The target is a leucine-rich repeat domain-containing protein from Acholeplasmataceae.

Target sequence: MGLKYKATKDGITITGYDGKIIDLVIPDAIDGIPVVAIDDHAFKYCYSLKSIKFPNSITKIGNYAFFFCLDLEEIKLPMNLKSVGDYAFMNVSKVEYIVIPKSVEDVGVYSFAFHSIYGIMKKIFLERKRVPKGWKSWHFDNVFVYLKDRWEYDENGIPVVKWMNEEEAYSFLEENKRL

Starting minibinder sequence: MKKLTKEQEEVIKKLIELLEDEDSEQIRGMAEKLKNSKGEESIEVVFHALIGIAFERGEKVPPSVTMDDLAEYLEDDPKIKKLFKELVRLIKED

Co-folded model of the target and the binder:
């Protein structure tokens, strides 16, 4: 297996992958030990990565972990995720949206930030109704952020903005600028 | 979908050649990604590649950067900066 990892007292931490990887399924456990984290830089500049499936045992995604994964098309964050490091998902440019589970307590600088030549902003859907204390606008730069009362899952599990009117979406963005 | 002009393609080809000569495997990987891109996609790949290079040089490129402003972050790479400015000019003329 090309998957790189290390064992710690808390469980298995994924540290990267040897060789080219397009579609990755991270196992729930390695040698009976749960996979609990993605290390700093683990998939930094992994240009070939198109899809990744996280086990629900992961609680931490490190700094720069998916930095410039330019071909990554979809991200479903694990439901027990606690922290996301600095720059962790910066410029996952093919992703159209990310849902941030309510379990997430800490986000890093620019962890969900994107550069766009055409000003196209991506959507961040929070499973929380309020932005946690300490979260700053810089964590989510160049994106639209929706609190849980502004969106819902459709019948296929895809987040969609509640269709009241576009003014509610913009009003939410104005409120978040004060953070 | 939108095709590049011949002049735009030539500038991108020169950018690829410069990136292929870099010592960094990550920068050379961007060159490969750019070689495999087509049409207007190539412009977006150039944009991201050059932002990545700026980060490799220690520049902190804000997400709000535009095509017009990105060159300011490429001071350590004058040949790349010059070619990028030419590409931006060609895009605006098209």
């Amino acid at each position: 297996m090309g998957l790189k990892y290390k064992a710690t007292k808390d469980g298995i931490t994924i540290t990267g992958y040897d060789g080219k990887i397009i579609d990755l399924v991270i196992p729930d456990a390695i040698d009976g030990i749960p996979v609990v984290a993605i290390d700093d830089h683990a998939f930094k500049y992994c240009y070939s990565l198109k899809s990744i499936k996280f086990p629900n045992s992961i609680t931490k995604i490190g700094n720069y972990a998916f930095f410039f994964c330019l071909d990554l098309e979809e991200i479903k964050l694990p439901m027990n995720l606690k922290s996301v490091g600095d720059y962790a998902f910066m410029n996952v440019s093919k992703v159209e949206y990310i849902v941030i589970p309510k379990s997430v307590e800490d986000v890093g600088v620019y962890s969900f930030a994107f550069h766009s030549i055409y000003g196209i902003m991506k959507k961040i859907f929070l499973e929380r109704k309020r932005v946690p204390k300490g979260w700053k606008s810089w964590h989510f730069d160049n994106v639209f952020v929706y609190l849980k009362d502004r969106w819902e899952y459709d019948e296929n599990g895809i987040p969609v903005v509640k269709w009241m009117n576009e003014e509610e979406a913009y009003s939410f963005l104005e409120e978040n600028k004060r953070l | 979908m939108k095709k590049l002009t011949k002049e735009q393609e030539e500038v991108i080809k020169k950018l690829i050649e410069l990136l292929e000569d870099e010592d960094s495997e990550q920068i050379r990987g961007m060159a490969e990604k750019l070689k495999n891109s087509k049409g207007e996609e190539s412009i977006e790949v150039v944009f991201h590649a050059l932002i990545g290079i700026a980060f490799e040089r220690g520049e902190k490129v804000p997400p709000s950067v535009t095509m017009d402003d990105l060159a300011e972050y490429l001071e350590d790479d004058p040949k790349i900066k010059k070619l990028f400015k030419e590409l931006v000019r060609l895009i605006k003329e098209d």

Nothing here is measured: all structures and binding outcomes are computational predictions.

## Mutant 1: F47Y, I51S, P62L

Would a binder with F47Y, I51S and P62L bind the target better or worse than the starting design?

Result: Far worse, by prediction. The start remains the running best.

In the binder's third helix, F47 originally rests against target H115, S116 and I117, and I51 against target F68 and H115. The backbone of loop residue P62 hydrogen-bonds to that same histidine. The mutant cannot be placed reliably on the target. Disturbing several neighbours of H115 may be the cause, but no single edit can be blamed.

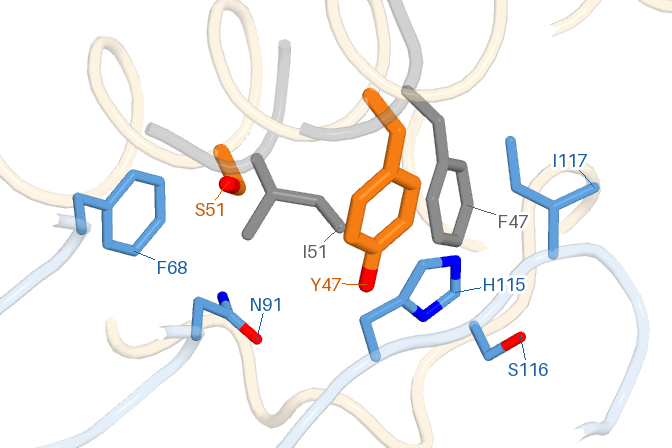
F47Y and I51S, with old side chains in gray, new ones in orange, and target residues including F68, H115 and I117 in blue. Throughout, dashed lines are the polar contacts of just the one model drawn; a bond that most other predictions lack is treated as absent in the text.

## Mutant 2: K33A, P63L

If K33A and P63L were made, would you expect a stronger or weaker binder?

Result: Much weaker in the prediction, so both edits are dropped.

K33, in the binder's second helix, lies along target Y47 and L70 and forms a salt bridge with D71. Binder loop residue P63 meets target Y110 and D141. Alanine cannot make the bridge, and leucine may fit the loop poorly, but the mutant yields no dependable complex in which to check either idea.

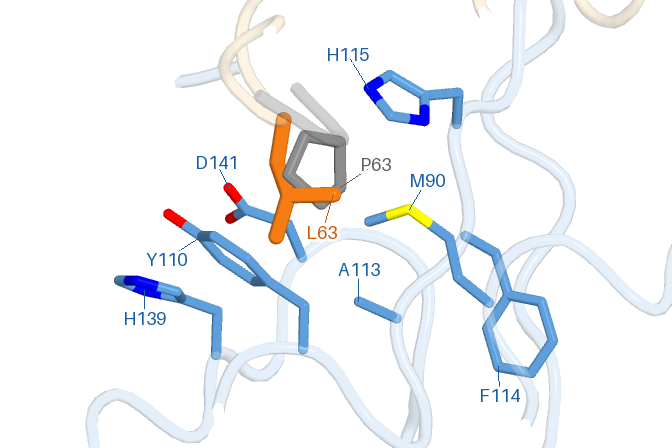
P63L beside target Y110, A113, H115 and D141.

## Mutant 3: F47L

How does F47L alone look for binding?

Result: Poor; predicted binding deteriorates, and F47 stays.

Leucine keeps contact with target I117 and reaches Y118, but leaves H115 and S116. Binder H48 also loses its hydrogen bond to the target's H115 backbone, while binder P63 gains contact with target M90. The smaller side chain seems to fit this target loop less well than the ring.

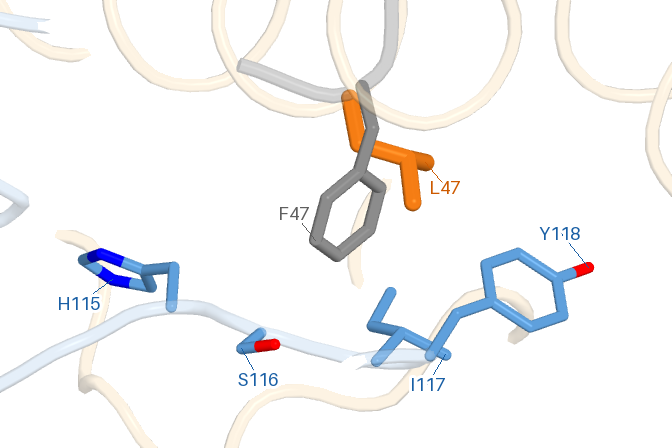
F47L against target H115, S116, I117 and Y118.

## Mutant 4: Q26D

Suppose you are deciding whether to order Q26D. Does it bind better or worse than the running best?

Result: Better; predicted binding improves, and this becomes the running best.

At this second-helix position, both residues touch target Y45 and hydrogen-bond through their backbone to target Y47. Aspartate is shorter and negatively charged, but the unchanged contacts do not explain the gain.

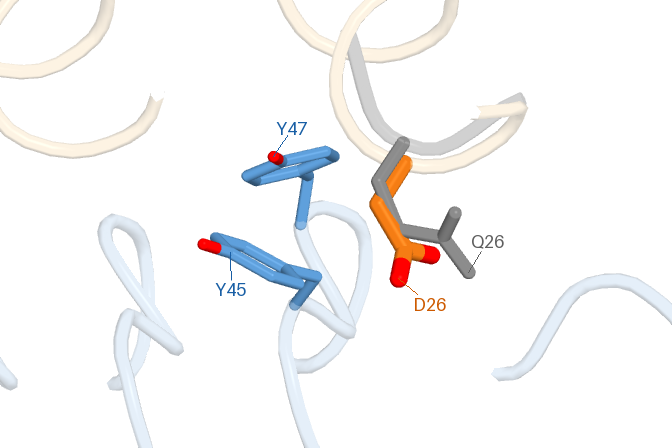
Q26D next to target Y45 and Y47.

## Mutant 5: M30L

Would the M30L mutant bind better or worse than the running best?

Result: Neither; it is predicted to be about the same, and M30 stays.

From the second helix, methionine spans target Y47, F68 and L70. Leucine, also hydrophobic but shorter, reaches only Y47. The other contacts appear dispensable at this position.

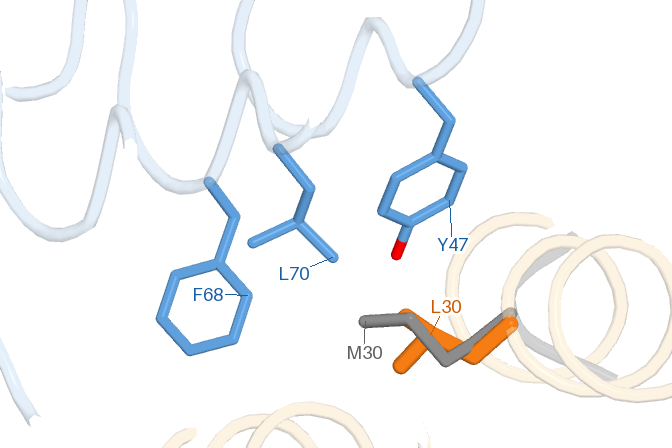
M30L facing target Y47, F68 and L70.

## Mutant 6: K33M

If K33M were made, would you call the result a stronger or weaker binder?

Result: Far weaker, as computed. K33 stays.

Methionine preserves lysine's contacts with target Y47 and L70 but loses the salt bridge to D71. Binder M30 also slips away from target F68. A hydrophobic chain of similar length is apparently not enough, which suggests that the target's aspartate needs a polar partner.

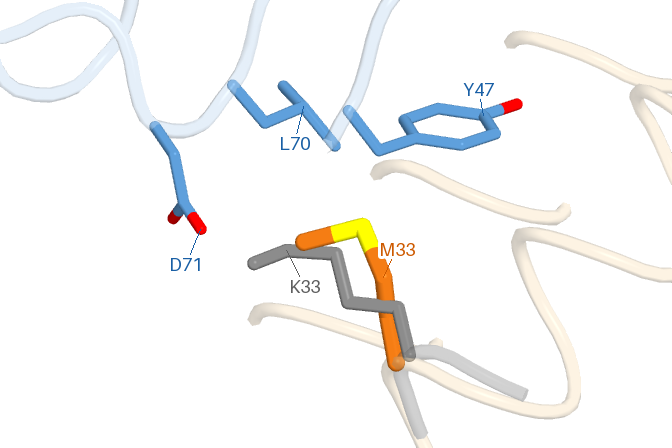
K33M with target Y47, L70 and D71.

## Mutant 7: D26S, E40Q, P62A

How do D26S, E40Q and P62A together look for binding?

Result: Poor; modelled binding falls, and none is kept.

S26 retains aspartate's contacts with target Y45 and Y47. Binder position 40, in the third helix, only grazes target Y118 either way, and A62 keeps the backbone hydrogen bond to target H115. The contacts leave the decline unexplained, though lost negative charge or a looser loop could contribute.

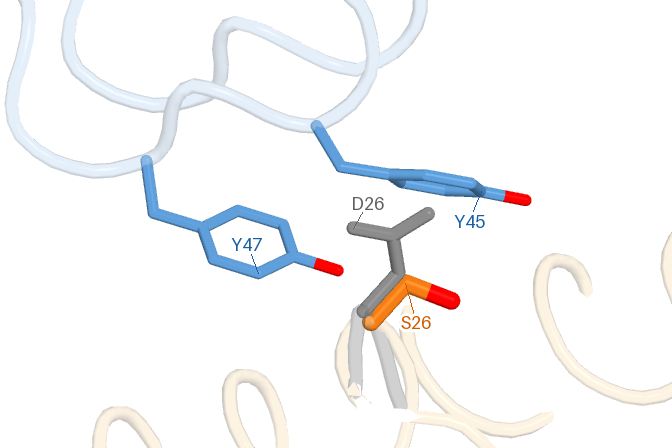
D26S beside target Y45 and Y47.

## Mutant 8: G52A, E56F

Before ordering G52A with E56F, would you expect better or worse binding?

Result: Neither; the prediction is about the same, so the running best stands.

Both edits lie in the third helix. Glycine scarcely reaches target Y45 and F68, whereas alanine's methyl group settles against F68. E56 only brushes target Y45 in the running best, and phenylalanine there finds no lasting partner. The edits could each be neutral, or they could cancel.

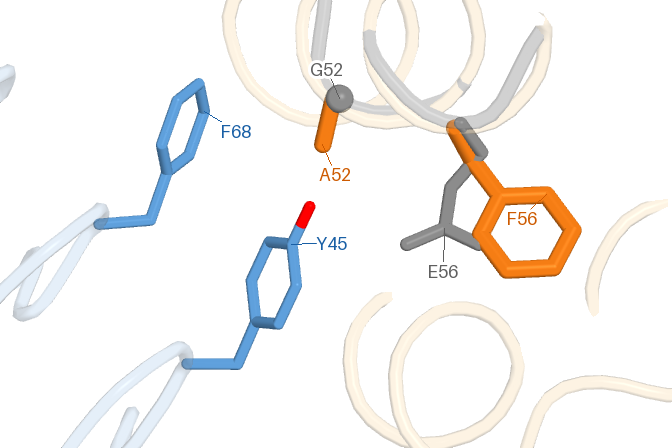
G52A and E56F near target Y45 and F68.

## Mutant 9: H48Q, P63H

Would a mutant with H48Q and P63H bind better or worse than the running best?

Result: Far worse, by prediction. Neither edit is kept.

Third-helix H48 touches target F68, L70 and N91 and hydrogen-bonds to S93 and the H115 backbone. Glutamine loses F68 and trades the S93 bond for one to N91. H63 keeps target Y110 but exchanges A113 and D141 for F140. Binder V61 loses its backbone bond to target H115, although binder E44 gains contacts with target I117 and Y118. The bulky histidine may displace the binder's loop, but the edits cannot be separated.

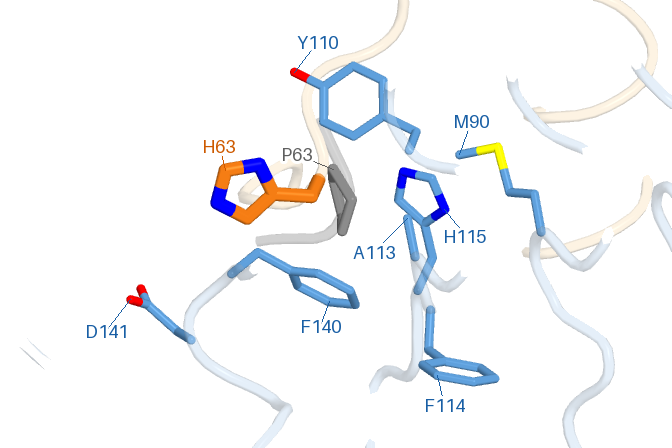
P63H among target Y110, A113, F140 and D141.

## Mutant 10: F47L

If F47L were made with D26 now in place, would the binder be stronger or weaker?

Result: Much weaker in the model. F47 stays.

Where phenylalanine covers target H115, S116 and I117, leucine holds only I117, and binder H48 loses its hydrogen bond to target S93. Leucine fares badly in both backgrounds, strengthening the inference that this surface prefers the broad ring.

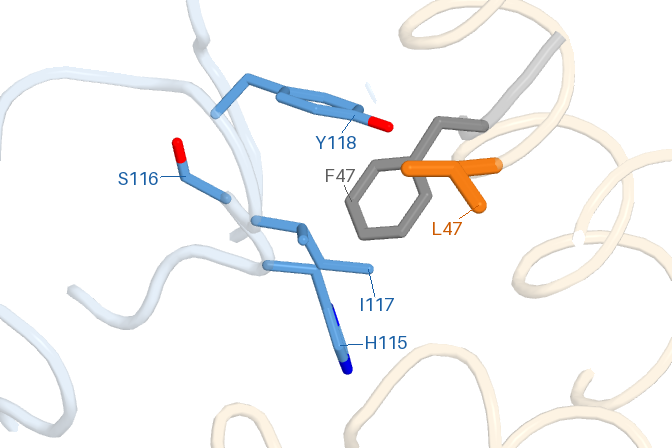
F47L alongside target H115 through Y118.

## Mutant 11: F55I

How does F55I look for binding?

Result: Very poor; predicted binding deteriorates sharply, and F55 stays.

This third-helix phenylalanine nestles among target F67, Y87 and M90, whereas isoleucine reaches only F67. Binder V61 loses its backbone bond to target H115, though binder I43 gains contact with target I117. A short, branched chain probably cannot span this aromatic and sulfur-containing patch.

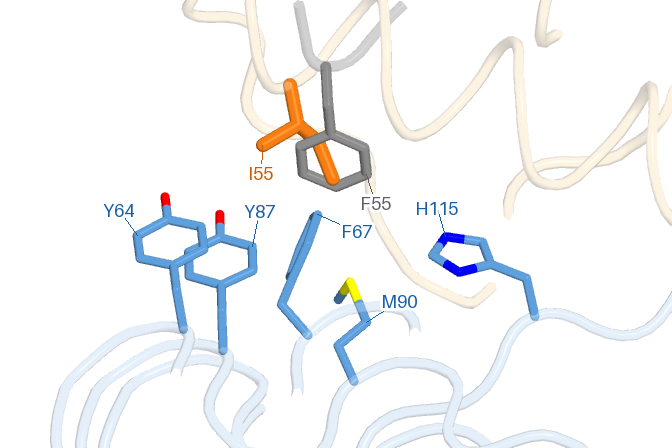
F55I amid target F67, Y87, M90 and H115.

## Mutant 12: M30W

Suppose you could order M30W. Does it bind better or worse than the running best?

Result: Worse; computed binding drops, and M30 stays.

Tryptophan keeps methionine's contacts with target Y47, F68 and L70, adds Y45, and hydrogen-bonds to Y47. These gains do not account for the result. Perhaps accommodating so large a ring strains the surrounding fit.

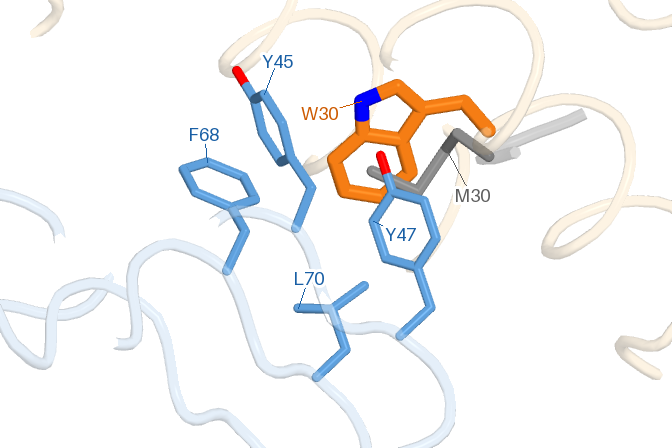
M30W against target Y45, Y47, F68 and L70.

## Mutant 13: P62N

Would the P62N mutant bind better or worse than the running best?

Result: Far worse, according to the prediction. P62 stays.

The backbone hydrogen bond to target H115 survives, while binder H48 loses its bond to target S93. Proline restricts backbone motion, so it may hold the binder's loop in shape. That would also fit the declines of the mutants containing P62L and P62A, although both carry other edits.

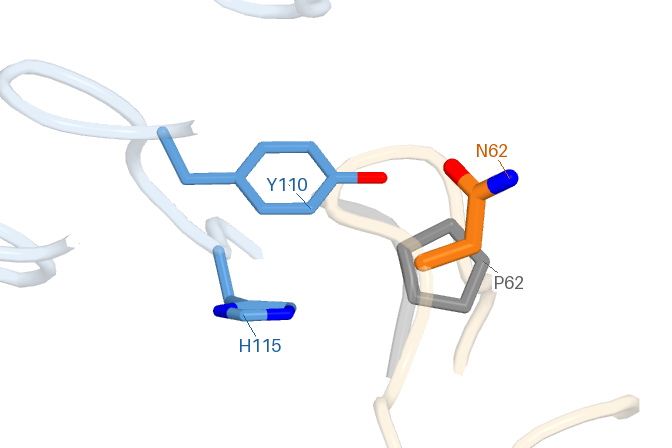
P62N near target Y110 and H115.

## Mutant 14: I27M, H48L

If I27M and H48L were made, would you expect a stronger or weaker binder?

Result: Stronger, as predicted by the computation. Both edits enter the running best.

In the second helix, I27 has no consistent target partner, but the longer methionine reaches target Y45. L48 gives up histidine's hydrogen bonds to target S93 and H115, and only skims those residues and F68, L70 and N91. The gain might come from the new methionine contact or from no longer burying a polar ring; neither edit is tested alone.

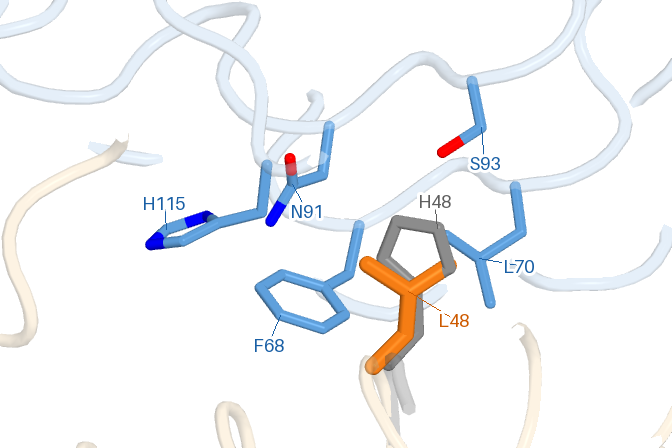
H48L surrounded by target F68, L70, N91, S93 and H115.

## Mutant 15: G52F, V61T

How do G52F and V61T look for binding?

Result: Very poor; predicted binding falls steeply, and both are dropped.

F52 presses against target Y45 and F68, which glycine hardly reaches. In the binder's loop, T61 swaps the backbone bond to target H115 for a hydrogen bond to Y87 and contacts with Y87 and Y110.

Elsewhere, binder M27, E44 and F55 lose target Y45, I117 and Y87, respectively. Binder I43 gains target Y118, and target K94 forms a salt bridge with binder E41 but also nears the like-charged binder K33. Such scattered changes suggest a shifted binder, perhaps wedged by the new ring.

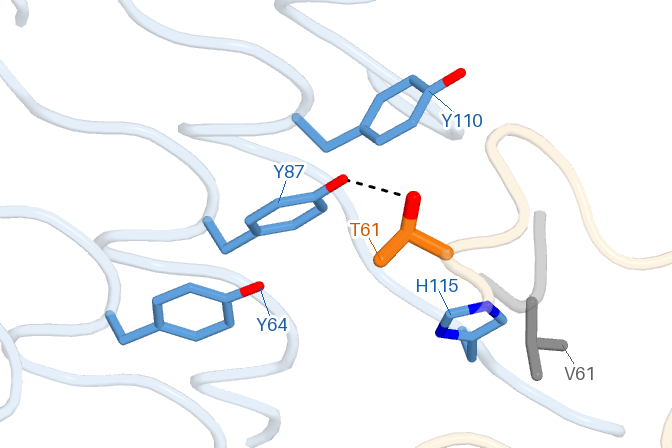
V61T with target Y64, Y87, Y110 and H115.

## Mutant 16: I43L, G52A, P63A

If you ordered the mutant with I43L, G52A and P63A, should you expect better or worse binding?

Result: Better; modelled binding improves, and all three join the running best.

Binder position 43, in the third helix, stays at the fringe of target I117 and Y118. A52 makes fuller contact than glycine with target Y45 and F68. A63 leaves target Y110, gains H115, and adds a backbone hydrogen bond to its existing neighbour D141. Unlike proline, alanine has a backbone NH to donate.

Binder E44 also gains hydrogen bonds to target S116 and the I117 backbone, and binder L48 meets target N91, while binder F47 loses target H115. Small side chains may allow closer seating, but the credit belongs to the combination.

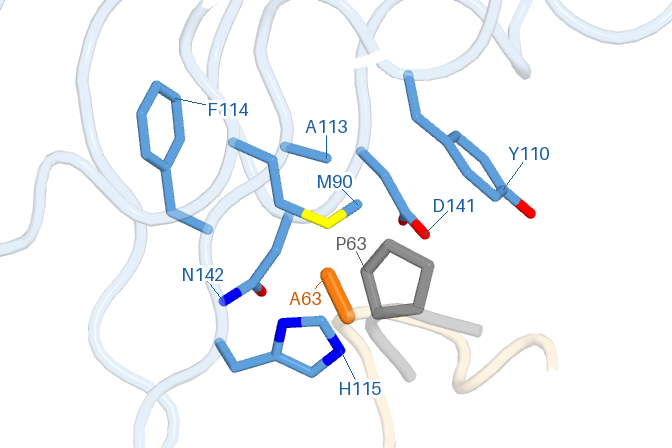
P63A beside target Y110, H115 and D141.

## Mutant 17: M30I, K33Y, V65S

Would a mutant with M30I, K33Y and V65S bind better or worse than the running best?

Result: Neither; predicted binding is comparable, and the running best stands.

I30 keeps target Y47 and L70 but loses F68. Y33 leaves target Y47, lies against L70 and D71, and replaces the salt bridge with a hydrogen bond to D71. In the binder's loop, S65 loses valine's faint contact with target H115 and S116, while A63 gains target A113. Set beside K33M, this suggests that a polar link to D71 matters more than charge itself, though the accompanying edits blur the comparison.

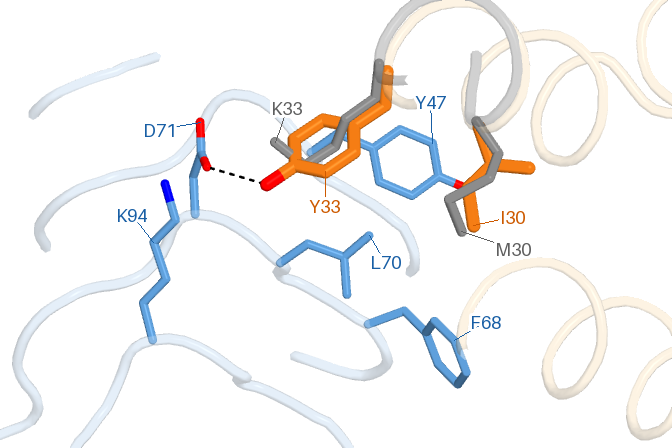
K33Y and M30I facing target Y47, F68, L70, D71 and K94.

## What this target wants from a binder

The overall best is mutant 16, which carries Q26D, I27M, I43L, H48L, G52A and P63A and is predicted to bind far better than the start.

Final sequence: MKKLTKEQEEVIKKLIELLEDEDSEDMRGMAEKLKNSKGEESLEVVFLALIAIAFERGEKVPASVTMDDLAEYLEDDPKIKKLFKELVRLIKED

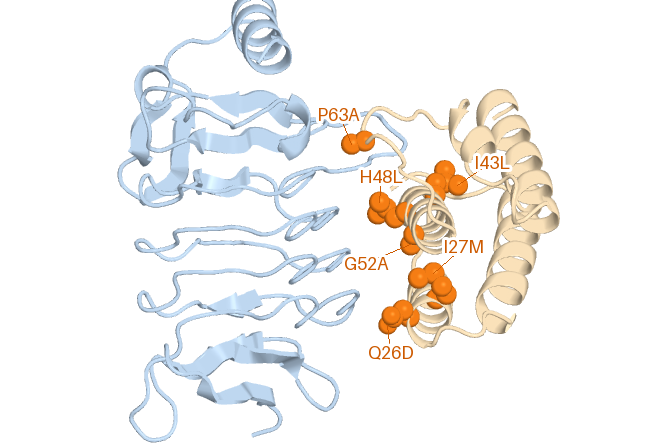
The final complex, with the target in pale blue, the binder in pale orange, and side chains that differ from the start as orange spheres.

In the binder's third helix, the predictions favor phenylalanine at 47, against target S116 and I117, and at 55, among target F67, Y87, M90 and H115. Smaller aliphatic replacements are costly at both. Between them, the best design places hydrophobic L48 and I51 and a small A52, while E44 supplies hydrogen bonds nearby.

In the second helix, they favor aspartate over glutamine at 26, a medium-sized hydrophobic residue at 30, and a side chain at 33 that can bond to target D71, such as lysine or possibly tyrosine. Methionine at 27, favored together with L48, adds contact with target Y45.

The binder's loop works largely through backbone hydrogen bonds to target H115 and D141, and the predictions favor V61, P62 and A63 there.

They argue against replacing P62, putting a purely nonpolar residue at 33, or placing tryptophan at 30. Bulky residues at 52 and 63 also look risky, although that evidence comes only from combined edits.